# Shaping a minibinder against a Lahexavirus thioredoxin domain-containing protein

The surface this binder covers is built largely from loops, with neighbouring helices and a little strand, and it mixes nonpolar, polar and charged side chains. It belongs to a thioredoxin domain-containing protein from Lahexavirus, of which the sequence here may be a single domain.

Target sequence: MTNVKFFTAAWCVNCKNIKPVVEQYANVEYVDIDTEAGMEAASKLGIRGIPTLVKEDGEKISGANIHKVKEFLGVM

Starting binder, a 91-residue minibinder: NNLSEEEIERILRKMFFLVDLMLAHLEESEEEGLDFTEEDAVMMLYHMFMYKVEENSFSEEDEERVLEEIAEKLYEKNPEVAERFLEKISQ

Folding the sequences together gives this model.
């Protein structure tokens, strides 16, 4: 199963919308950008929006399009 | 009770980072035709602001001060988003 960092925040509606799909197809490490540590992690990785998924090899996808998220995770 | 100046500055710095992130994402989305819309940005800014008000237990004075600073930042970057954000807040 793919390991991903899921950059998110409690107030992020789009993050909530994709969360079930991401959890179904990946092992998820949540990074809360509404914390100092999460802000630093997002900055280091060049994260420009949430939700954002980052694979171990650095490949990333942003946005809440379920089809694209599934494709990123190798499901479709 | 009002928060100290140092506490307000720390909270504002975090909120400014989030504002910059959302506006940069919107700009990228508009240029590349991605799924993130102006309405999405406005709603996320609204939910973020309301969450921060509750999380920090802002007094009315502190809330108004923070709102004014956020609005100023938004107007510098994207006046249309700023106007829609303030309209949402006033509902």
């Amino acid at each position: 199963m793919t390991n991903v960092k899921f950059f998110t925040a409690a107030w992020c509606v789009n993050c909530k919308n994709i969360k079930p799909v991401v959890e179904q197809y990946a092992n998820v490490e949540y990074v809360d950008i509404d914390t100092e540590a999460g802000m630093e992690a997002a900055s280091k990785l060049g994260i420009r929006g949430i939700p954002t998924l980052v694979k171990e090899d650095g490949e990333k996808i942003s946005g809440a399009n379920i089809h694209k998220v599934k494709e990123f995770l190798g499901v479709m | 009770n009002n928060l100290s100046e140092e506490e307000i500055e720390r909270i504002l710095r975090k909120m400014f980072f989030l504002v910059d992130l959302m506006l940069a994402h919107l700009e990228e989305s508009e240029e590349e035709g991605l799924d993130f819309t102006e309405e999405d940005a406005v709603m996320m800014l609204y939910h973020m602001f309301m969450y921060k008000v509750e999380e920090n237990s802002f007094s009315e004075e502190d809330e108004e001060r923070v709102l004014e600073e956020i609005a100023e930042k938004l107007y510098e970057k994207n006046p249309e988003v700023a106007e829609r954000f303030l309209e949402k807040i006033s509902q």

Nothing here is measured: every structure and outcome comes from computer prediction. Each step makes one substitution in the binder and compares it with the reference, the best design so far. The first reference is the starting binder, which has no reliably predicted position on the target.

## 1. Leucine 21 to glutamine

Q: Leu21, in the binder's first helix, has no dependable contacts yet. Is changing leucine 21 to glutamine expected to gain, lose or keep binding?

A: It is likely to keep binding about level, so the reference stands. Gln21 lies against the target's Arg48, but this brings no evident benefit.

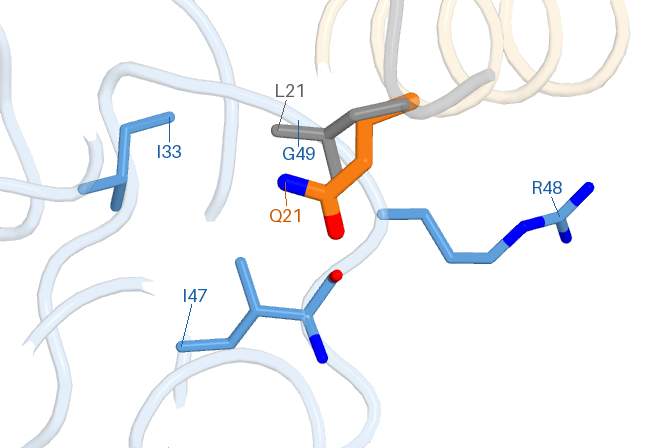
Leucine 21 to glutamine near Ile33, Ile47, Arg48 and Gly49, with the old side chain gray, the new one orange and target residues blue. These views use one predicted model apiece and draw its polar contacts as dashes; the description keeps to bonds found in a majority of the models.

## 2. Histidine 25 to leucine

Q: His25, a turn further along, also has no established partner. Does changing histidine 25 to leucine make a worse binder?

A: No, it is predicted to bind about the same, and Leu25 is not kept. The binder's placement remains uncertain, so little can be read into the chemistry.

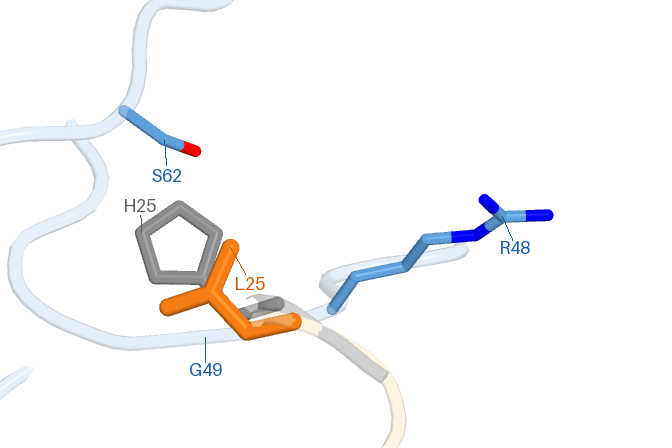
Histidine 25 to leucine, with the target's Arg48, Gly49 and Ser62.

## 3. Leucine 18 to glutamine

Q: Leu18 is another first-helix residue without reliable contacts. What is the expected effect of changing leucine 18 to glutamine?

A: Essentially none, and leucine stays. Gln18 rests on the target's Trp11 and hydrogen-bonds to both Trp11 and Asp34. Burying an amide costs it its bonds to water, which may cancel the gain.

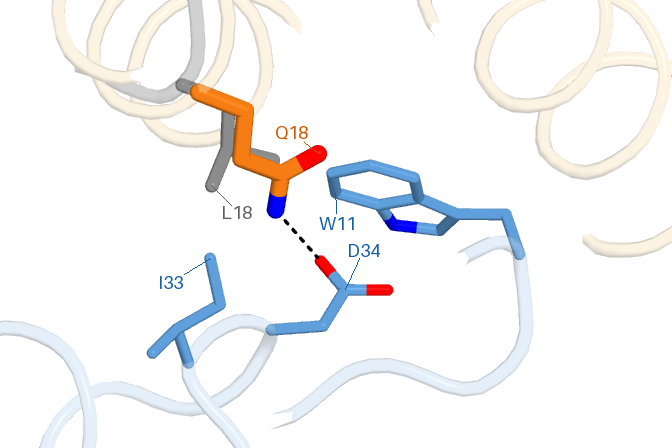
Leucine 18 to glutamine, with the target's Trp11, Ile33 and Asp34.

## 4. Glutamate 28 to alanine

Q: Glu28, in the first helix, has no assignable contacts either. What is the predicted consequence of changing glutamate 28 to alanine?

A: Improvement, and this becomes the reference. Ala28 only grazes the target's Arg48, too little to explain the result. Possibly alanine steadies the helix, or removes a charge from a spot that prefers a nonpolar group.

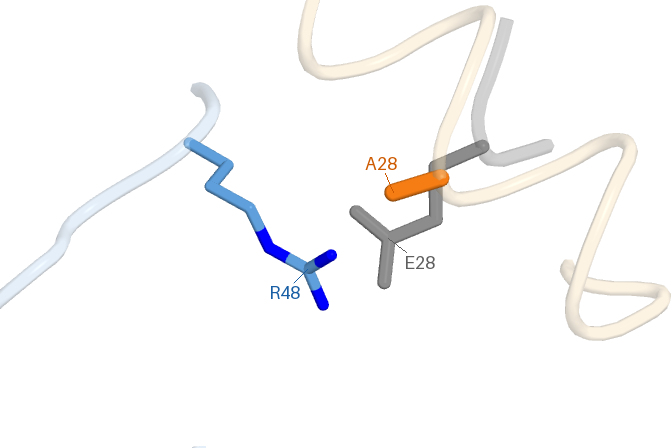
Glutamate 28 to alanine, with the target's Arg48.

## 5. Methionine 44 to glutamine

Q: Met44, in the second helix, lies against the target's Trp11, Cys12 and Ile50. Would changing methionine 44 to glutamine mature affinity?

A: Yes, predicted affinity rises greatly, and Gln44 is carried forward. Of those partners it keeps only Trp11, so added packing is not the explanation. An amide may better suit the polar backbone of the nearby target loops, although no steady hydrogen bond appears at this stage.

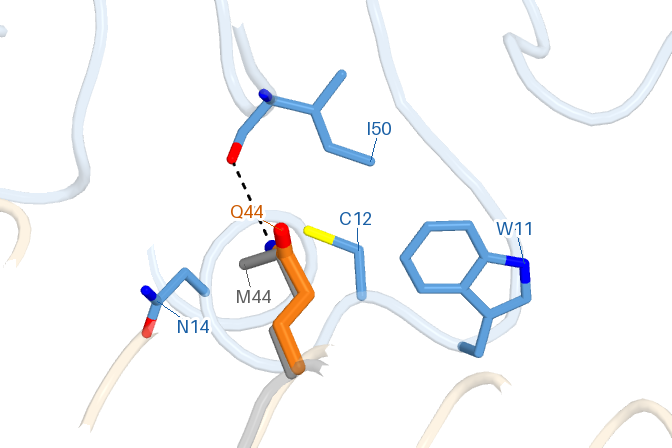
Methionine 44 to glutamine, with the target's Trp11, Cys12, Asn14 and Ile50.

## 6. Alanine 28 to leucine

Q: Ala28 just brushes the target's Arg48. Does changing alanine 28 to leucine give a poorer binder than the reference?

A: No, the prediction is a far better binder, which becomes the reference. Leu28 packs against Arg48. The binder's Ala24 now meets that arginine too, and Leu21 reaches the target's Ile33 and Ile47, while the binder's His25 loses a backbone hydrogen bond to Arg48. Arginine has a hydrocarbon stem and a flat face, which leucine probably covers better than small alanine or charged glutamate can.

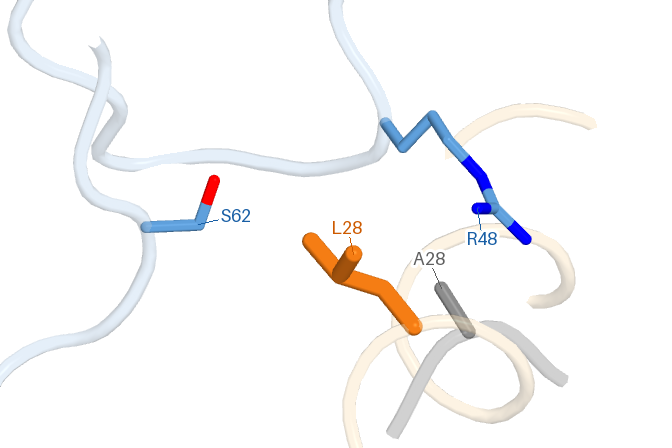
Alanine 28 to leucine, with the target's Arg48 and Ser62.

## 7. Lysine 52 to arginine

Q: Lys52, in the second helix, forms a salt bridge with the target's Asp34. Is changing lysine 52 to arginine expected to gain, lose or keep binding?

A: It is likely to lose a great deal, so lysine stays. The salt bridge survives, and the binder's Glu55 even moves away from the like-charged Asp34, but Leu21 leaves the target's Ile33. The bulkier head of arginine may shift the binder out of its best fit.

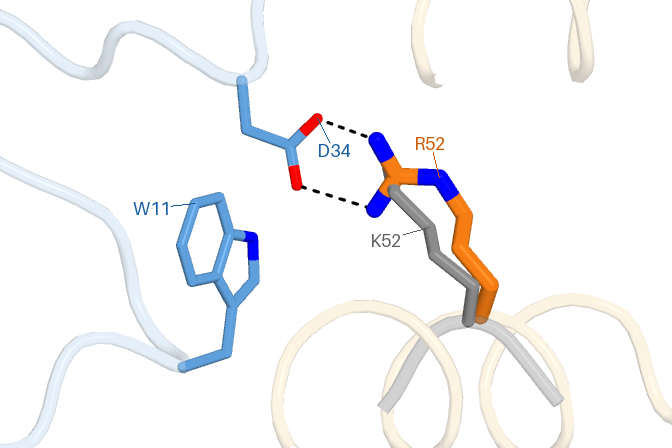
Lysine 52 to arginine, with the target's Trp11 and Asp34.

## 8. Leucine 67 to alanine

Q: Leu67, in the third helix, makes no lasting contact with the target. Does changing leucine 67 to alanine make a worse binder?

A: No, modelled binding is about the same, and the reference is unchanged. Ala67 is also away from the interface, and the fold apparently tolerates the smaller side chain.

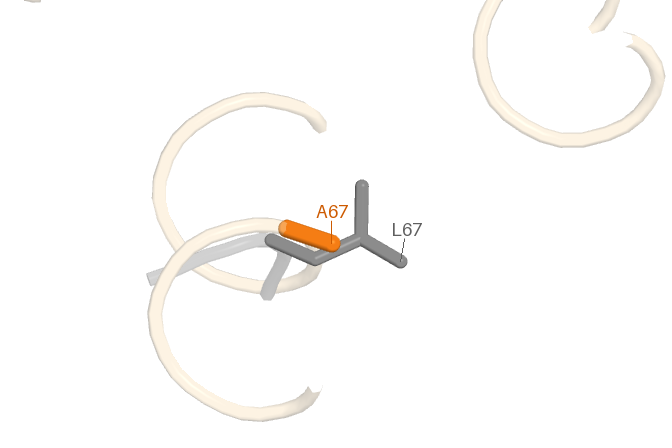
Leucine 67 to alanine, with no target residue near enough to draw.

## 9. Phenylalanine 17 to asparagine

Q: Phe17, in the first helix, rests on the target's Met39. What is the expected effect of changing phenylalanine 17 to asparagine?

A: It is expected to diminish binding sharply and is discarded. Asn17 hardly reaches Met39. The binder's Leu18 picks up that methionine, but Lys14 loses it, Leu21 leaves the target's Ile47, and Glu27 loses its salt bridge with Arg48. Aromatic rings pair well with methionine, and a short polar substitute seems to loosen the whole helix's hold.

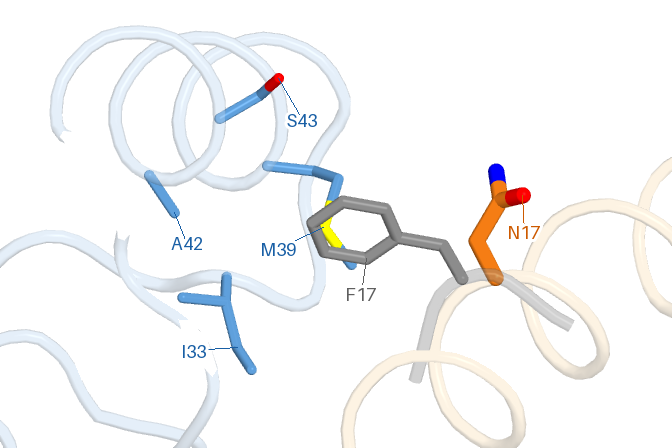
Phenylalanine 17 to asparagine, with the target's Ile33, Met39, Ala42 and Ser43.

## 10. Tyrosine 51 to leucine

Q: Tyr51, in the second helix, covers the target's Ala10 and Trp11. What is the predicted consequence of changing tyrosine 51 to leucine?

A: A steep decline, so tyrosine remains. Leu51 touches Trp11 but not Ala10. The binder's His25 gains hydrogen bonds to the backbone of Arg48 and Ile50. However, its Leu21 leaves Ile47, and hydrogen bonds from its Asp35 to Asn65 and from Gln44 to the Ile50 backbone disappear. The broad ring probably helps seat the binder in a way leucine cannot.

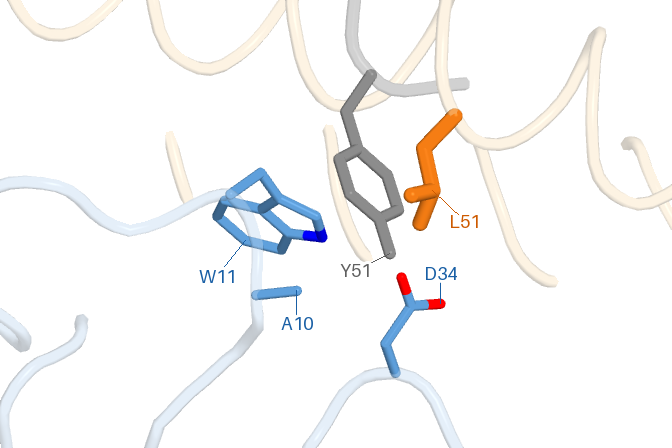
Tyrosine 51 to leucine, with the target's Ala10, Trp11 and Asp34.

## 11. Histidine 25 to glutamine

Q: The binder's His25 now lies on the target's Arg48 and Gly49. Would changing histidine 25 to glutamine mature affinity?

A: No, it erodes predicted affinity and is dropped. Gln25 stays on Gly49, bonds backbone to backbone with Arg48, and hydrogen-bonds to the Ile50 backbone. Meanwhile the binder's Leu21 loses both Ile33 and Ile47, and Lys14 loses a hydrogen bond to the Asp34 backbone. The new bonds seem to come at the expense of more valuable packing.

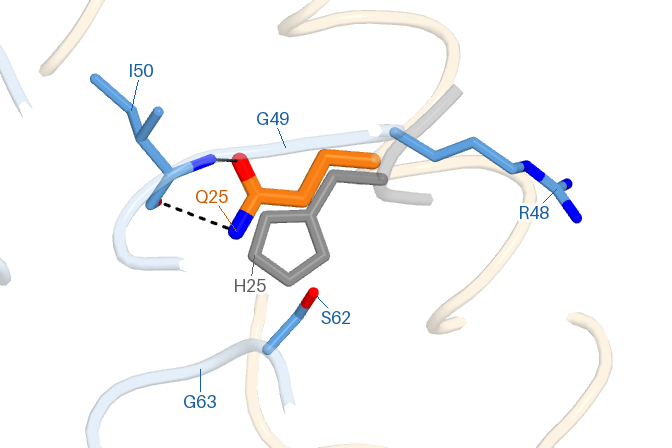
Histidine 25 to glutamine, with the target's Arg48, Gly49, Ile50, Ser62 and Gly63.

## 12. Glutamate 27 to threonine

Q: Glu27, in the first helix, makes a salt bridge with the target's Arg48. Does changing glutamate 27 to threonine give a poorer binder?

A: No, the two are predicted to be about equivalent, and glutamate stays. Thr27 only skims Arg48. The bridge may be worth little because water competes for both charges.

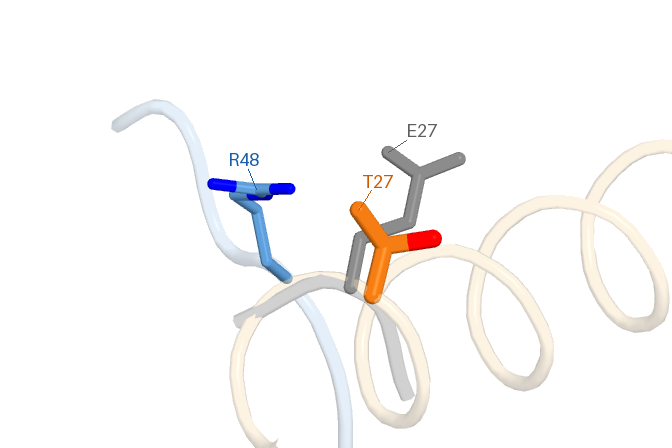
Glutamate 27 to threonine, with the target's Arg48.

## 13. Methionine 22 to isoleucine

Q: Met22, in the first helix, sits against the target's Trp11. Is changing methionine 22 to isoleucine expected to gain, lose or keep binding?

A: It is likely to gain, and this is the new reference. Ile22 still packs on Trp11. The binder's Leu18 adds contact with the target's Met39, while Lys14 gives up its hydrogen bond to the Asp34 backbone. A stiffer, branched side chain may offer the tryptophan a better-defined surface.

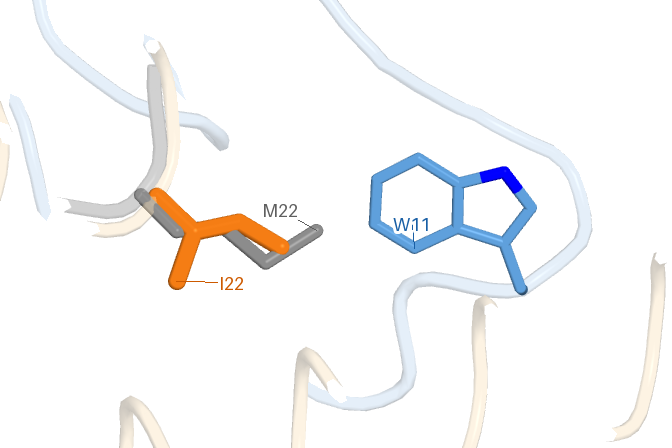
Methionine 22 to isoleucine, with the target's Trp11.

## 14. Alanine 24 to serine

Q: Ala24, in the first helix, touches the target's Arg48. Does changing alanine 24 to serine make a worse binder?

A: No, computed binding is much the same, and alanine is retained. Ser24 keeps the contact, and the binder's His25 regains its backbone hydrogen bond with Arg48. Either small side chain appears to fit.

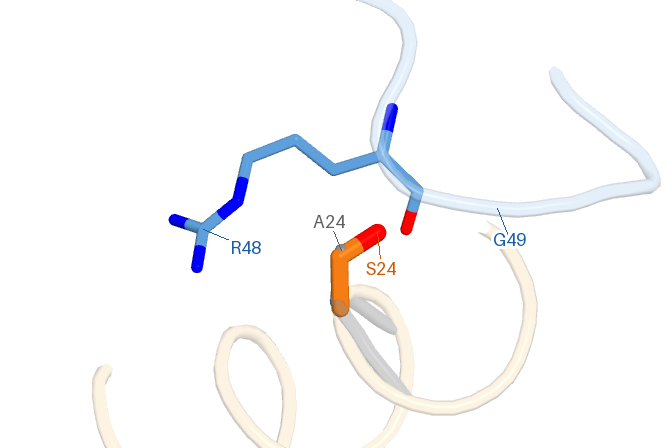
Alanine 24 to serine, with the target's Arg48 and Gly49.

## 15. Glutamate 27 to glutamine

Q: The binder's Glu27 is still paired with the target's Arg48. What is the expected effect of changing glutamate 27 to glutamine?

A: No appreciable effect is expected, so the reference holds. Gln27 has nearly the same shape but no charge, and it makes only glancing contact with Arg48. Together with threonine, this suggests the salt bridge is dispensable.

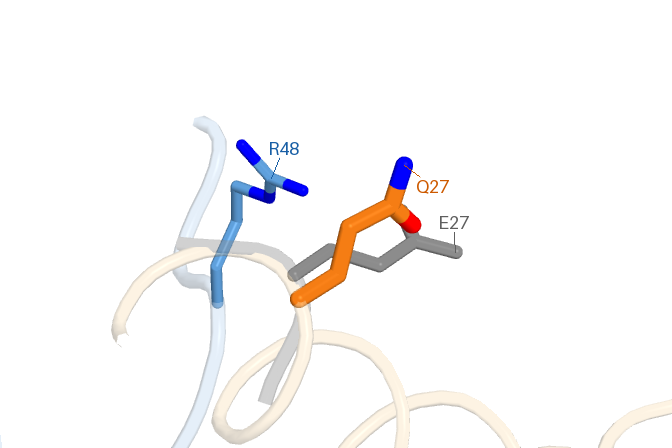
Glutamate 27 to glutamine, with the target's Arg48.

## 16. Lysine 52 to arginine

Q: With Ile22 in place, the binder's Lys52 still bridges to the target's Asp34. What is the predicted consequence of changing lysine 52 to arginine now?

A: A decline, milder than before, and lysine is kept. Again the bridge persists and the binder's Glu55 leaves Asp34, but this time Gln44 comes off the target's Trp11. Both attempts suggest that arginine supplies the charge while disturbing packing elsewhere.

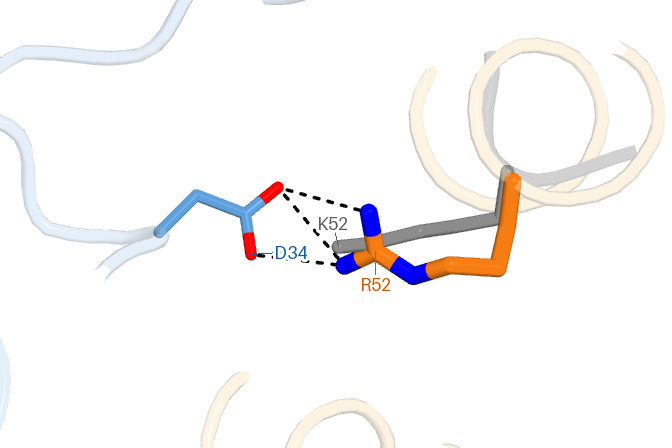
Lysine 52 to arginine, with the target's Asp34.

## 17. Asparagine 2 to proline

Q: Asn2, in the loop at the binder's amino terminus, has no persistent target contact. Would changing asparagine 2 to proline mature affinity?

A: No, predicted affinity stays flat, and asparagine remains. Pro2 does not engage the target either, so stiffening this end probably matters little.

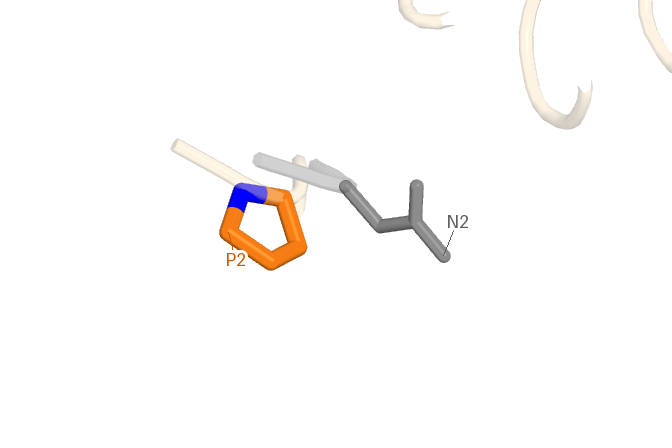
Asparagine 2 to proline, with no target residue near enough to draw.

## What this target wants from a binder

The best design is the reference from step 13, carrying Ile22, Leu28 and Gln44. It is predicted to bind far better than the starting binder, with a confidently modelled interface.

Final sequence: NNLSEEEIERILRKMFFLVDLILAHLELSEEEGLDFTEEDAVMQLYHMFMYKVEENSFSEEDEERVLEEIAEKLYEKNPEVAERFLEKISQ

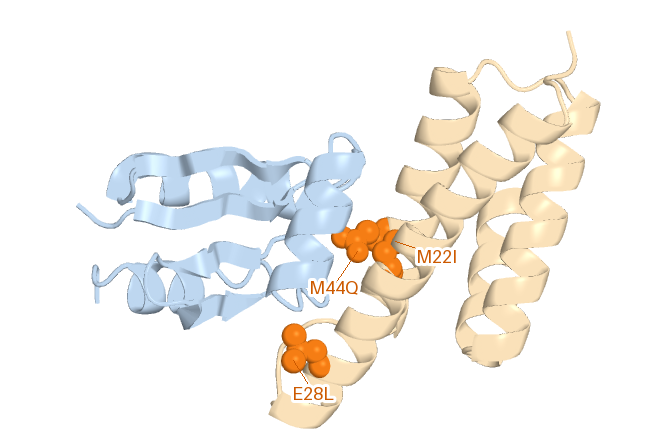
The final complex, with the target pale blue, the binder pale orange and the side chains that differ from the start as orange spheres.

The predictions favor close packing around the target's Trp11, Met39 and Arg48. Trp11 is surrounded by the binder's Leu18, Ile22, Gln44, Met48 and Tyr51. Here isoleucine is preferred to methionine at 22, and the aromatic ring to leucine at 51. Position 44 does better with glutamine, which in the final model also hydrogen-bonds to the target's Ile50 backbone.

On Met39, the predictions favor a large nonpolar residue such as the binder's Phe17. On Arg48, they favor leucine at binder position 28, accept alanine or serine at 24, and are largely indifferent to charge at 27. Opposite the target's Asp34, lysine is preferred at 52.

The binder's Leu21 spans the target's Ile33, Ile47, Arg48 and Gly49, and it loses contact with an isoleucine in most of the weakened variants. Its own replacement, like that of Leu18, was tried only before the binder had a settled position, so its importance is an inference.

The predictions argue against shrinking the aromatic residues at 17 and 51, putting arginine at 52, or replacing His25 with glutamine to gain hydrogen bonds at the cost of nonpolar packing.